Side-chain requirements of a minibinder against CsgF

A site that mixes hydrophobic side chains, exposed backbone and charges of both signs poses a chemical problem: a binder must cover the nonpolar surface without leaving buried polar groups unpartnered. Here the site belonged to CsgF, a curli production assembly/transport component from Flavobacteriales, and the binder had 89 residues.

Target sequence: MKTSGIIVFLLTVSFFSAQNIKIQIADLPKDRVEGYNQSFFCLVGALKKSDKNQASRLISDQLKADNSDLLIQNLSGGISFERKMKMHQTGTIEIDGVMYPAVQYKYEADSSVSPTDIITVVFQNDGKIKKIIPYYSK

Starting binder sequence: EPEIRFRVKKGEKIEEAKTLDELEELVKKYLGEDAEVEALRGDKRFILVLNEKYRKLAEELLALLSQMRKAGKPSNMEIFQAMINFLPQ

Co-folded model of the target and the binder:
Amino acid sequence: MKTSGIIVFLLTVSFFSAQNIKIQIADLPKDRVEGYNQSFFCLVGALKKSDKNQASRLISDQLKADNSDLLIQNLSGGISFERKMKMHQTGTIEIDGVMYPAVQYKYEADSSVSPTDIITVVFQNDGKIKKIIPYYSK
Amino acid sequence: EPEIRFRVKKGEKIEEAKTLDELEELVKKYLGEDAEVEALRGDKRFILVLNEKYRKLAEELLALLSQMRKAGKPSNMEIFQAMINFLPQ
Repeated sequence: MKTSGIIVFLLTVSFFSAQNIKIQIADLPKDRVEGYNQSFFCLVGALKKSDKNQASRLISDQLKADNSDLLIQNLSGGISFERKMKMHQTGTIEIDGVMYPAVQYKYEADSSVSPTDIITVVFQNDGKIKKIIPYYSK
Repeated sequence: EPEIRFRVKKGEKIEEAKTLDELEELVKKYLGEDAEVEALRGDKRFILVLNEKYRKLAEELLALLSQMRKAGKPSNMEIFQAMINFLPQ
């Protein structure tokens, strides 16, 4: 059970991490948020134009290194480019015991009180994008 | 609400899956081949290439789908959400 127990736990954690990443709503410093928004909307613009080099410069080295072409294709597939987005909420997300700044973006035409079509973006302190959750589930 | 579709494509050949069981079987069938599994909802699309370059990711996706099946009877929306959020990050 030594190694097998660890492997089963890691697979279970990976599964639940995909389902259980939750933003803790909080205000973030205004200058930081402006930088985060600029990074995200620059990424959206790069993805819309299929500019892989610019998209790669806006995401973290770890995210880029593993599967950059497939990642770029799926980031593009997770965003509706024909619908204008705006910032919805800011906060923090815990990943592997570390707290990261996060910003949620909603589609501007969605007037619902509790929008369901929300993109959640996790940033590093340097402003690069660590993670994108194309469909946030509460 | 947009309909959700799951399929595997190899060249011109397209096979659709209506259930999680069918989706798992299709991914297993094409594992290691130049095929693409897709999940579609409105203008949103998940894609994963199933060839040897992406075999590890494809096996991780299968493990996710299998655990969802064993944990209950997930809706197509729950399956779609898990897939669209799947990419390792």

In the starting model, the binder's fourth strand lay along the target helix bearing L70, N74 and G78, with binder K44 reaching target D117. The binder's third helix met a target strand at P134 and Y135. All structures and binding outcomes here were predicted by computer, not measured.

1. Relative to the starting design, I47→V seemed to leave predicted complex formation about the same. Valine in the fourth strand still rested against target Q73 and kept the backbone hydrogen bond to target N74. A main-chain bond needs no particular side chain, which probably explained the tolerance. The start remained the running best.

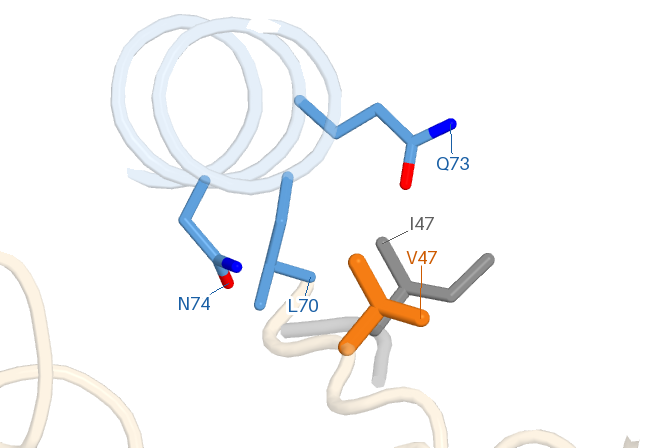
I47→V beside target L70, Q73 and N74, with the old side chain in gray, the new one in orange and target residues in blue. Dashes in these pictures mark polar contacts in a single prediction; the description keeps to bonds found in a majority of the models.

2. The mutant carrying D43→R and I84→F was predicted to bind far worse. Binder D43, in a loop, had hydrogen-bonded to target S80, and binder I84, in the third helix, had touched target P134. With one charge reversed and both side chains enlarged, the binder could not be placed reliably. Either mutation could have been responsible, and neither was kept.

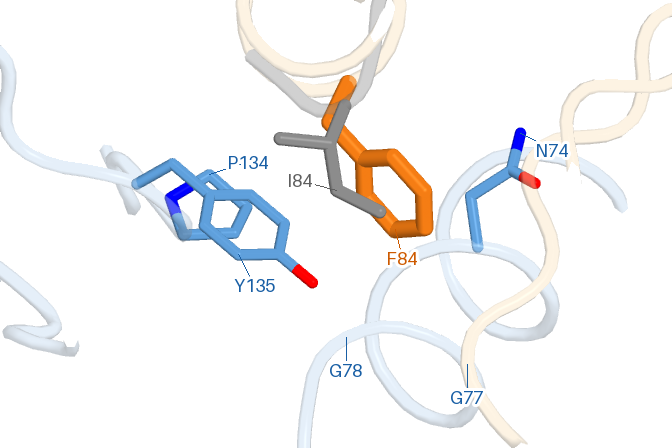
I84→F with target N74, G77, G78, P134 and Y135.

3. When I84→V was put into the binder, predicted affinity rose sharply. The binder shifted, and valine touched target Y136 as well as P134. Binder R41 also reached target Y136, and binder K44 gained a hydrogen bond to target S80, although some contacts with target Y135 and L70 disappeared. The smaller branched side chain may have let the helix settle more comfortably. This mutant became the running best.

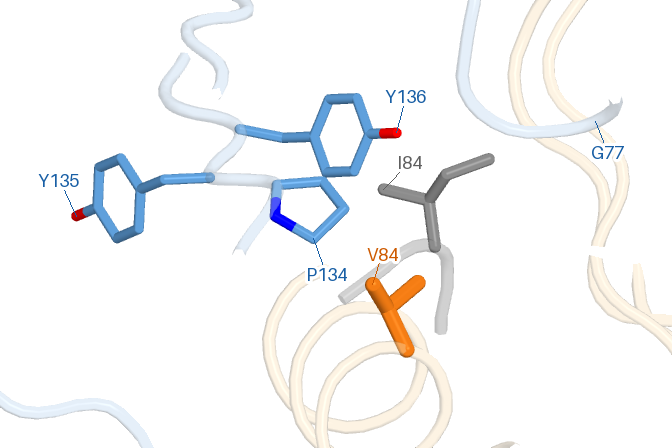
I84→V with target G77, P134, Y135 and Y136.

4. Relative to the running best, N85→Q was predicted to favor complex formation. Asparagine in the third helix had only grazed target N20 and P134, whereas glutamine hydrogen-bonded to the backbone of that proline. One more methylene group apparently brought the amide within reach. The mutation was carried forward.

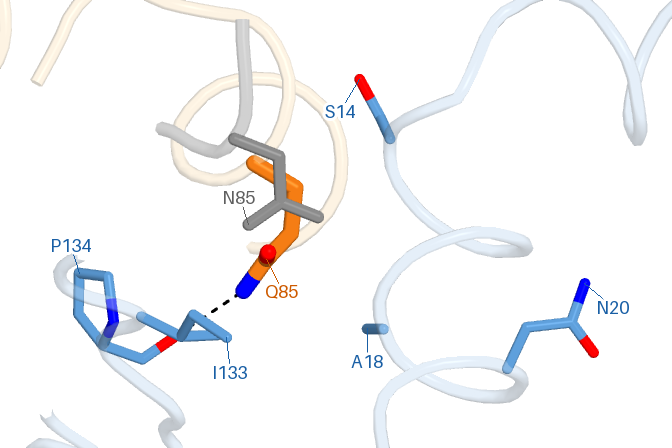
N85→Q with target N20, I133 and P134.

5. The D43→Q mutant was expected to bind far worse and was discarded. Aspartate had lain against target S80 and hydrogen-bonded to it, but glutamine gave no dependable bound arrangement. Since glutamine can also form hydrogen bonds, the loop probably needed aspartate's short reach, its negative charge, or both.

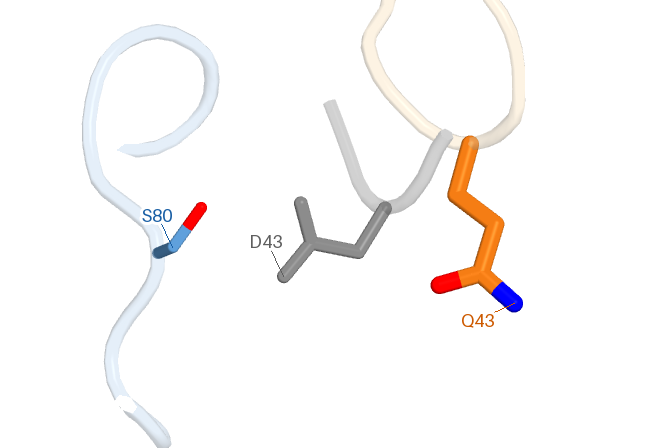
D43→Q with target S80.

6. With K44→Y in the binder, predicted affinity fell steeply. This fourth-strand lysine had stretched across target G78, I79, S80 and Y136 to form a salt bridge with target D117, despite the nearby positive charge of target R83. The mutant had no trustworthy placement and was dropped. A neutral, rigid ring presumably could not replace a flexible chain with a charged tip.

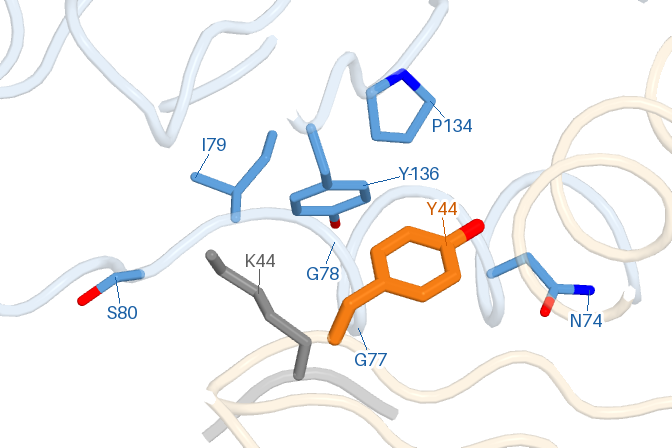
K44→Y with target G78, I79, S80 and Y136.

7. Together, D43→N and Q85→F seemed to disfavor modelled complex formation strongly. Asparagine lost the hold on target S80, while phenylalanine exchanged the hydrogen bond to target P134 for contact with target I133, and the binder shifted. Asparagine is close to aspartate in size, so the lost contact hinted at a role for charge, but the second mutation confounded that reading. Neither was retained.

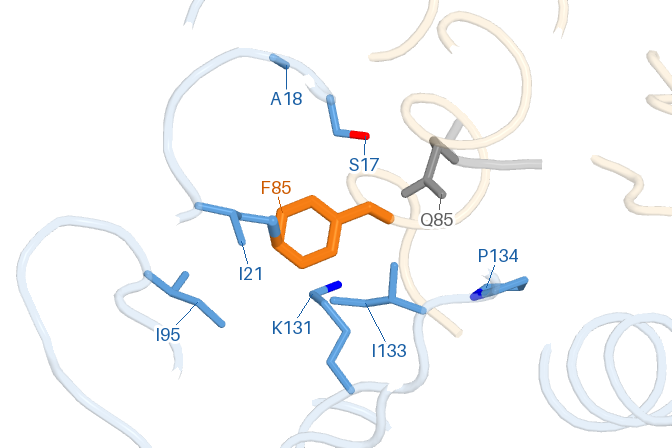
Q85→F with target K131, I133 and P134.

8. The mutant with Q85→T and Q89→S was predicted to bind worse. Both binder glutamines had engaged target P134, the first by a hydrogen bond and the second, at the chain's end, by packing. Their replacements only brushed the target, and binder D43 and K44 lost their packing against target S80. The shorter polar side chains probably lacked reach, and the running best stood.

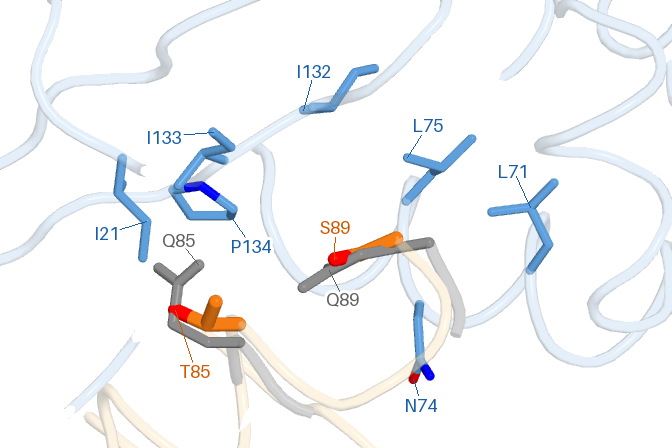
Q85→T and Q89→S with target L71, N74, L75, I132 and P134.

9. When Q89→L was introduced, computed affinity fell sharply. Leucine added target N74 and L75 to the existing contact with target P134, but the binder moved, and its K44 lost the salt bridge to target D117. A local hydrophobic gain thus appeared to cost a more valuable interaction elsewhere. The mutation was set aside.

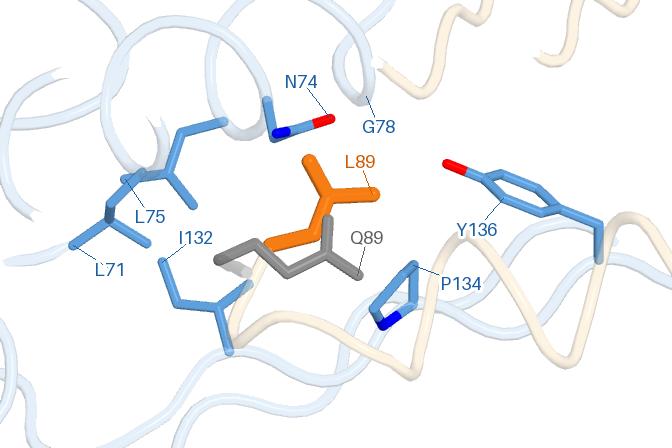
Q89→L with target N74, L75 and P134.

10. Relative to the running best, F80→K with Q85→N was predicted to disfavor complex formation greatly. Binder F80, in the third helix, had lain against target Y136, and binder Q85 had bonded to the target backbone. No reliable complex emerged, and both mutations were dropped. Replacing an aromatic contact with a charge could have hurt, as could shortening the amide side chain, which undid the gain of mutant 4.

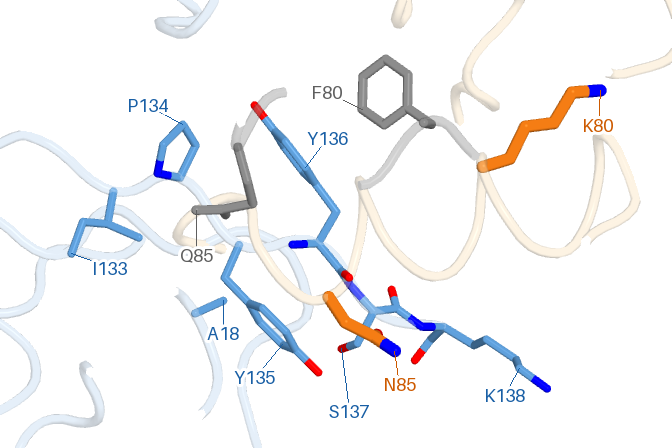
F80→K and Q85→N, laid onto the earlier design's pose, with target P134, Y135 and Y136.

11. The mutant carrying Q85→L and P88→I was predicted to bind better. Leucine gave up the hydrogen bond to target P134 and met target F9. In the binder's terminal loop, proline had touched target L70 and made a backbone hydrogen bond to target N74; isoleucine instead lay against target N74, L75 and P134 as the binder shifted. Burial of nonpolar surface plausibly outweighed the lost bonds, although neither mutation could be credited alone. The pair entered the running best.

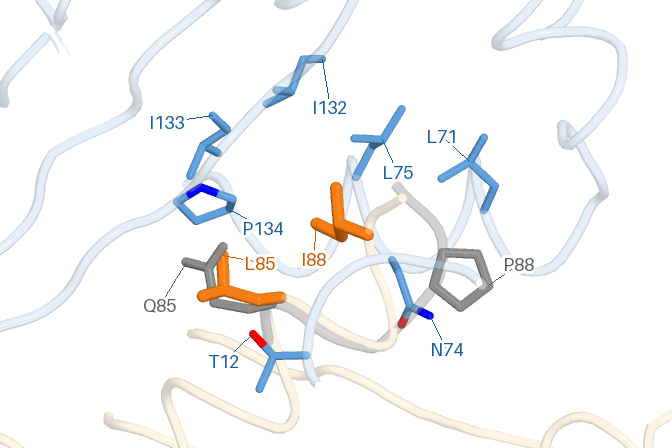
Q85→L and P88→I with target T12, N74, L75 and P134.

12. When F46→I and A82→V were put into the binder, predicted affinity fell steeply. In the fourth strand, isoleucine kept phenylalanine's contact with target N74 but lost target G78, and the salt bridge to target D117 passed from binder K44 to R41. Valine in the third helix, like alanine, only skimmed the target. A flat ring may cover the exposed surface at a glycine better than a branched chain, but that effect was not isolated. Neither mutation was kept.

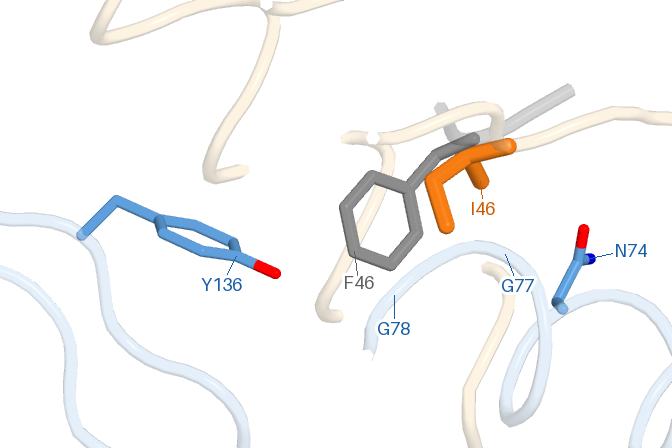
F46→I with target N74, G77, G78 and Y136.

13. A71→S seemed to leave predicted complex formation essentially unaffected. Neither alanine nor serine at this second-helix position made lasting contact with the target, so the added hydroxyl presumably had little to act on. The running best was unchanged.

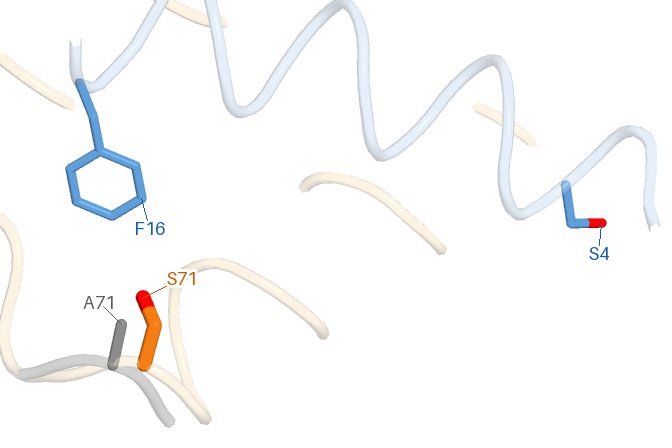
A71→S with target S4 and F16.

14. The mutant with K44→T and L87→H was predicted to bind far worse and was discarded. Lysine had supplied the bonds to target S80 and D117, whereas leucine, in the third helix, had only grazed target L71 and N74. The mutant could not be positioned with confidence. Threonine's short, neutral side chain was a plausible cause, although histidine may have contributed.

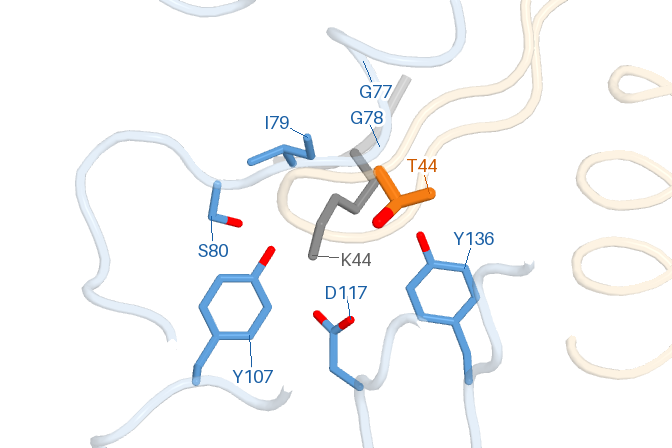
K44→T, laid onto the earlier design's pose, with target G78, S80, D117 and Y136.

15. With E60→M in the binder, predicted affinity held about level. This second-helix position had no persistent target contact before or after, so the new hydrophobic side chain apparently found nothing to cover. Glutamate was retained.

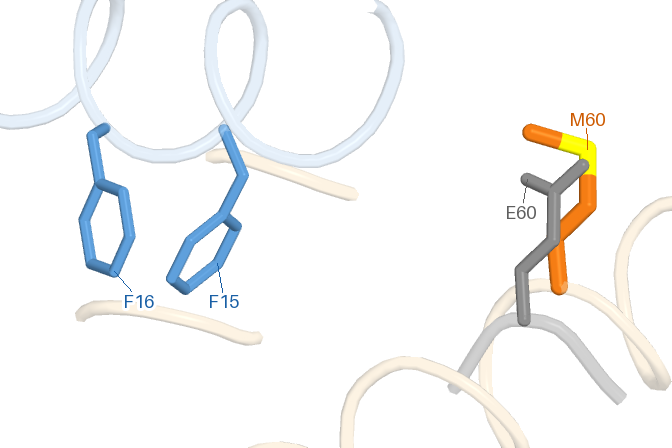
E60→M with target F15 and F16.

16. Relative to the running best, A63→V with L87→A was computed to disfavor complex formation strongly. Binder position 63, in the second helix, lost its faint contact with target F16, and position 87 brushed target N67 instead of L71 and N74. The binder adopted a different pose, but such slight contacts did not explain so large a loss. Both mutations were dropped.

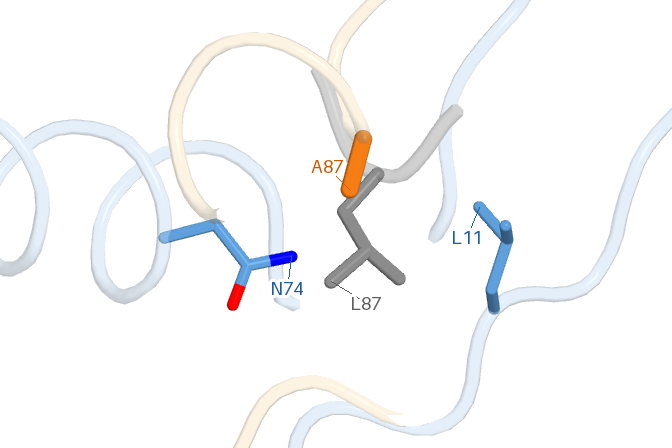
L87→A with target L11 and N74.

17. The mutant carrying K44→M and Q89→I was expected to bind worse and was not kept. Methionine preserved contact with target Y136 but, lacking lysine's ammonium group, lost the bonds to target S80 and D117. Isoleucine, like the glutamine before it, scarcely reached the target. Binder R41 took over the salt bridge and bonded to the backbone of target K138, which may have cushioned the loss.

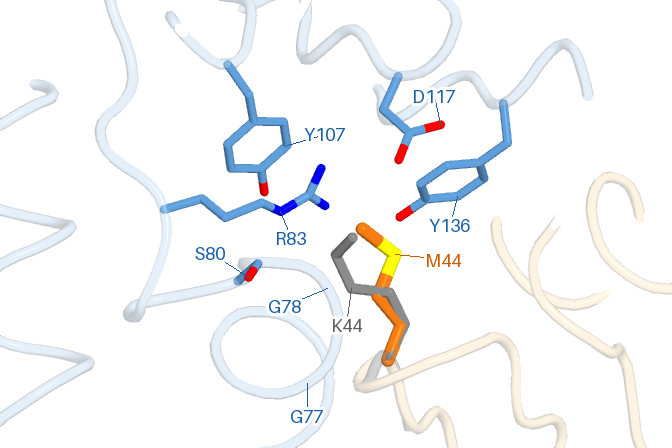
K44→M with target S80, R83, D117 and Y136.

18. When Q81→V and Q89→Y were introduced, predicted affinity fell sharply. Binder Q81, in the third helix, had hydrogen-bonded to the backbone of target P134 and Y136. Valine touched target F15 and Y135, but its side chain could form no such bonds. Tyrosine settled against target K131, the binder shifted, and its K44 lost the bond to target S80. The added packing apparently failed to repay the polar losses, and neither mutation was adopted.

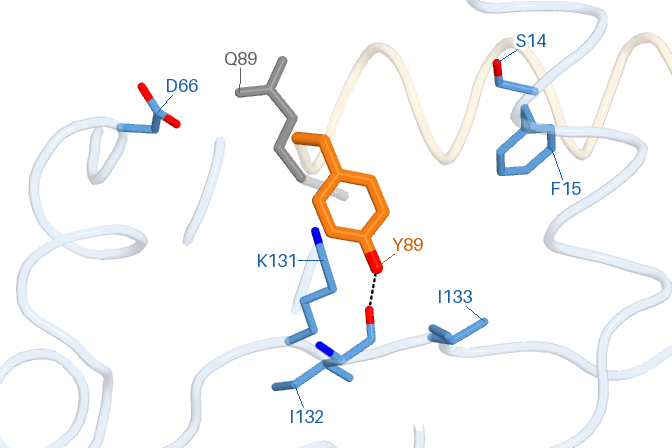
Q89→Y with target D66, K131, I132 and I133.

19. Together, F46→Y and I88→N seemed to leave modelled complex formation about the same. Tyrosine preserved the ring's contacts with target N74 and G78 and added a hydrogen bond to target Y136. Asparagine kept contact with target P134 but lost N74 and L75. A gain may have offset a loss, or both mutations may have been nearly neutral. The running best stood.

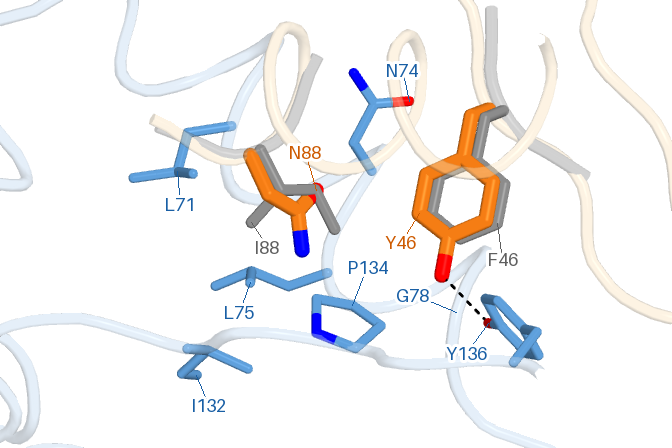
F46→Y and I88→N with target N74, L75, G78, P134 and Y136.

The best design overall was mutant 11, which was predicted to bind far better than the start. It carried I84→V, N85→L (by way of glutamine) and P88→I.

Final binder sequence: EPEIRFRVKKGEKIEEAKTLDELEELVKKYLGEDAEVEALRGDKRFILVLNEKYRKLAEELLALLSQMRKAGKPSNMEIFQAMVLFLIQ

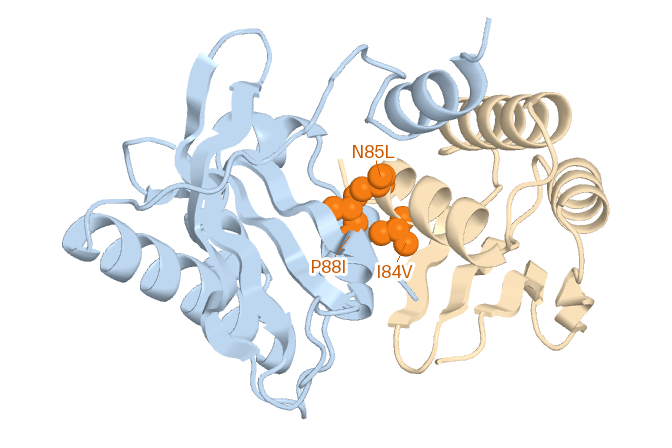
The whole final complex, with the target in pale blue, the binder in pale orange and the side chains that differ from the start as orange spheres.

The predictions favored an interface carried by the binder's fourth strand and third helix, with their adjoining loops. In the first region, they favored a short acid, binder D43, at target S80, and a long cation, binder K44, reaching target S80 and D117. An aromatic ring at binder position 46 appeared to suit target N74 and G78, while position 47, which bonded through its backbone, accepted isoleucine or valine.

In the second region, the favored design placed binder F80 against target Y136, the amide of binder Q81 against the target backbone, and a compact valine at position 84 over target P134 and Y136. Of these three, only the valine's contribution was isolated. Aliphatic side chains at binder positions 85 and 88 were favored as a pair, covering target F9, L75 and P134.

The predictions argued against replacing binder D43 or K44, and against adding hydrophobic contact at the expense of their bonds. They also suggested caution at binder L87 and Q89: both made only faint contact in the final design, yet every mutant that altered either was predicted to bind less well.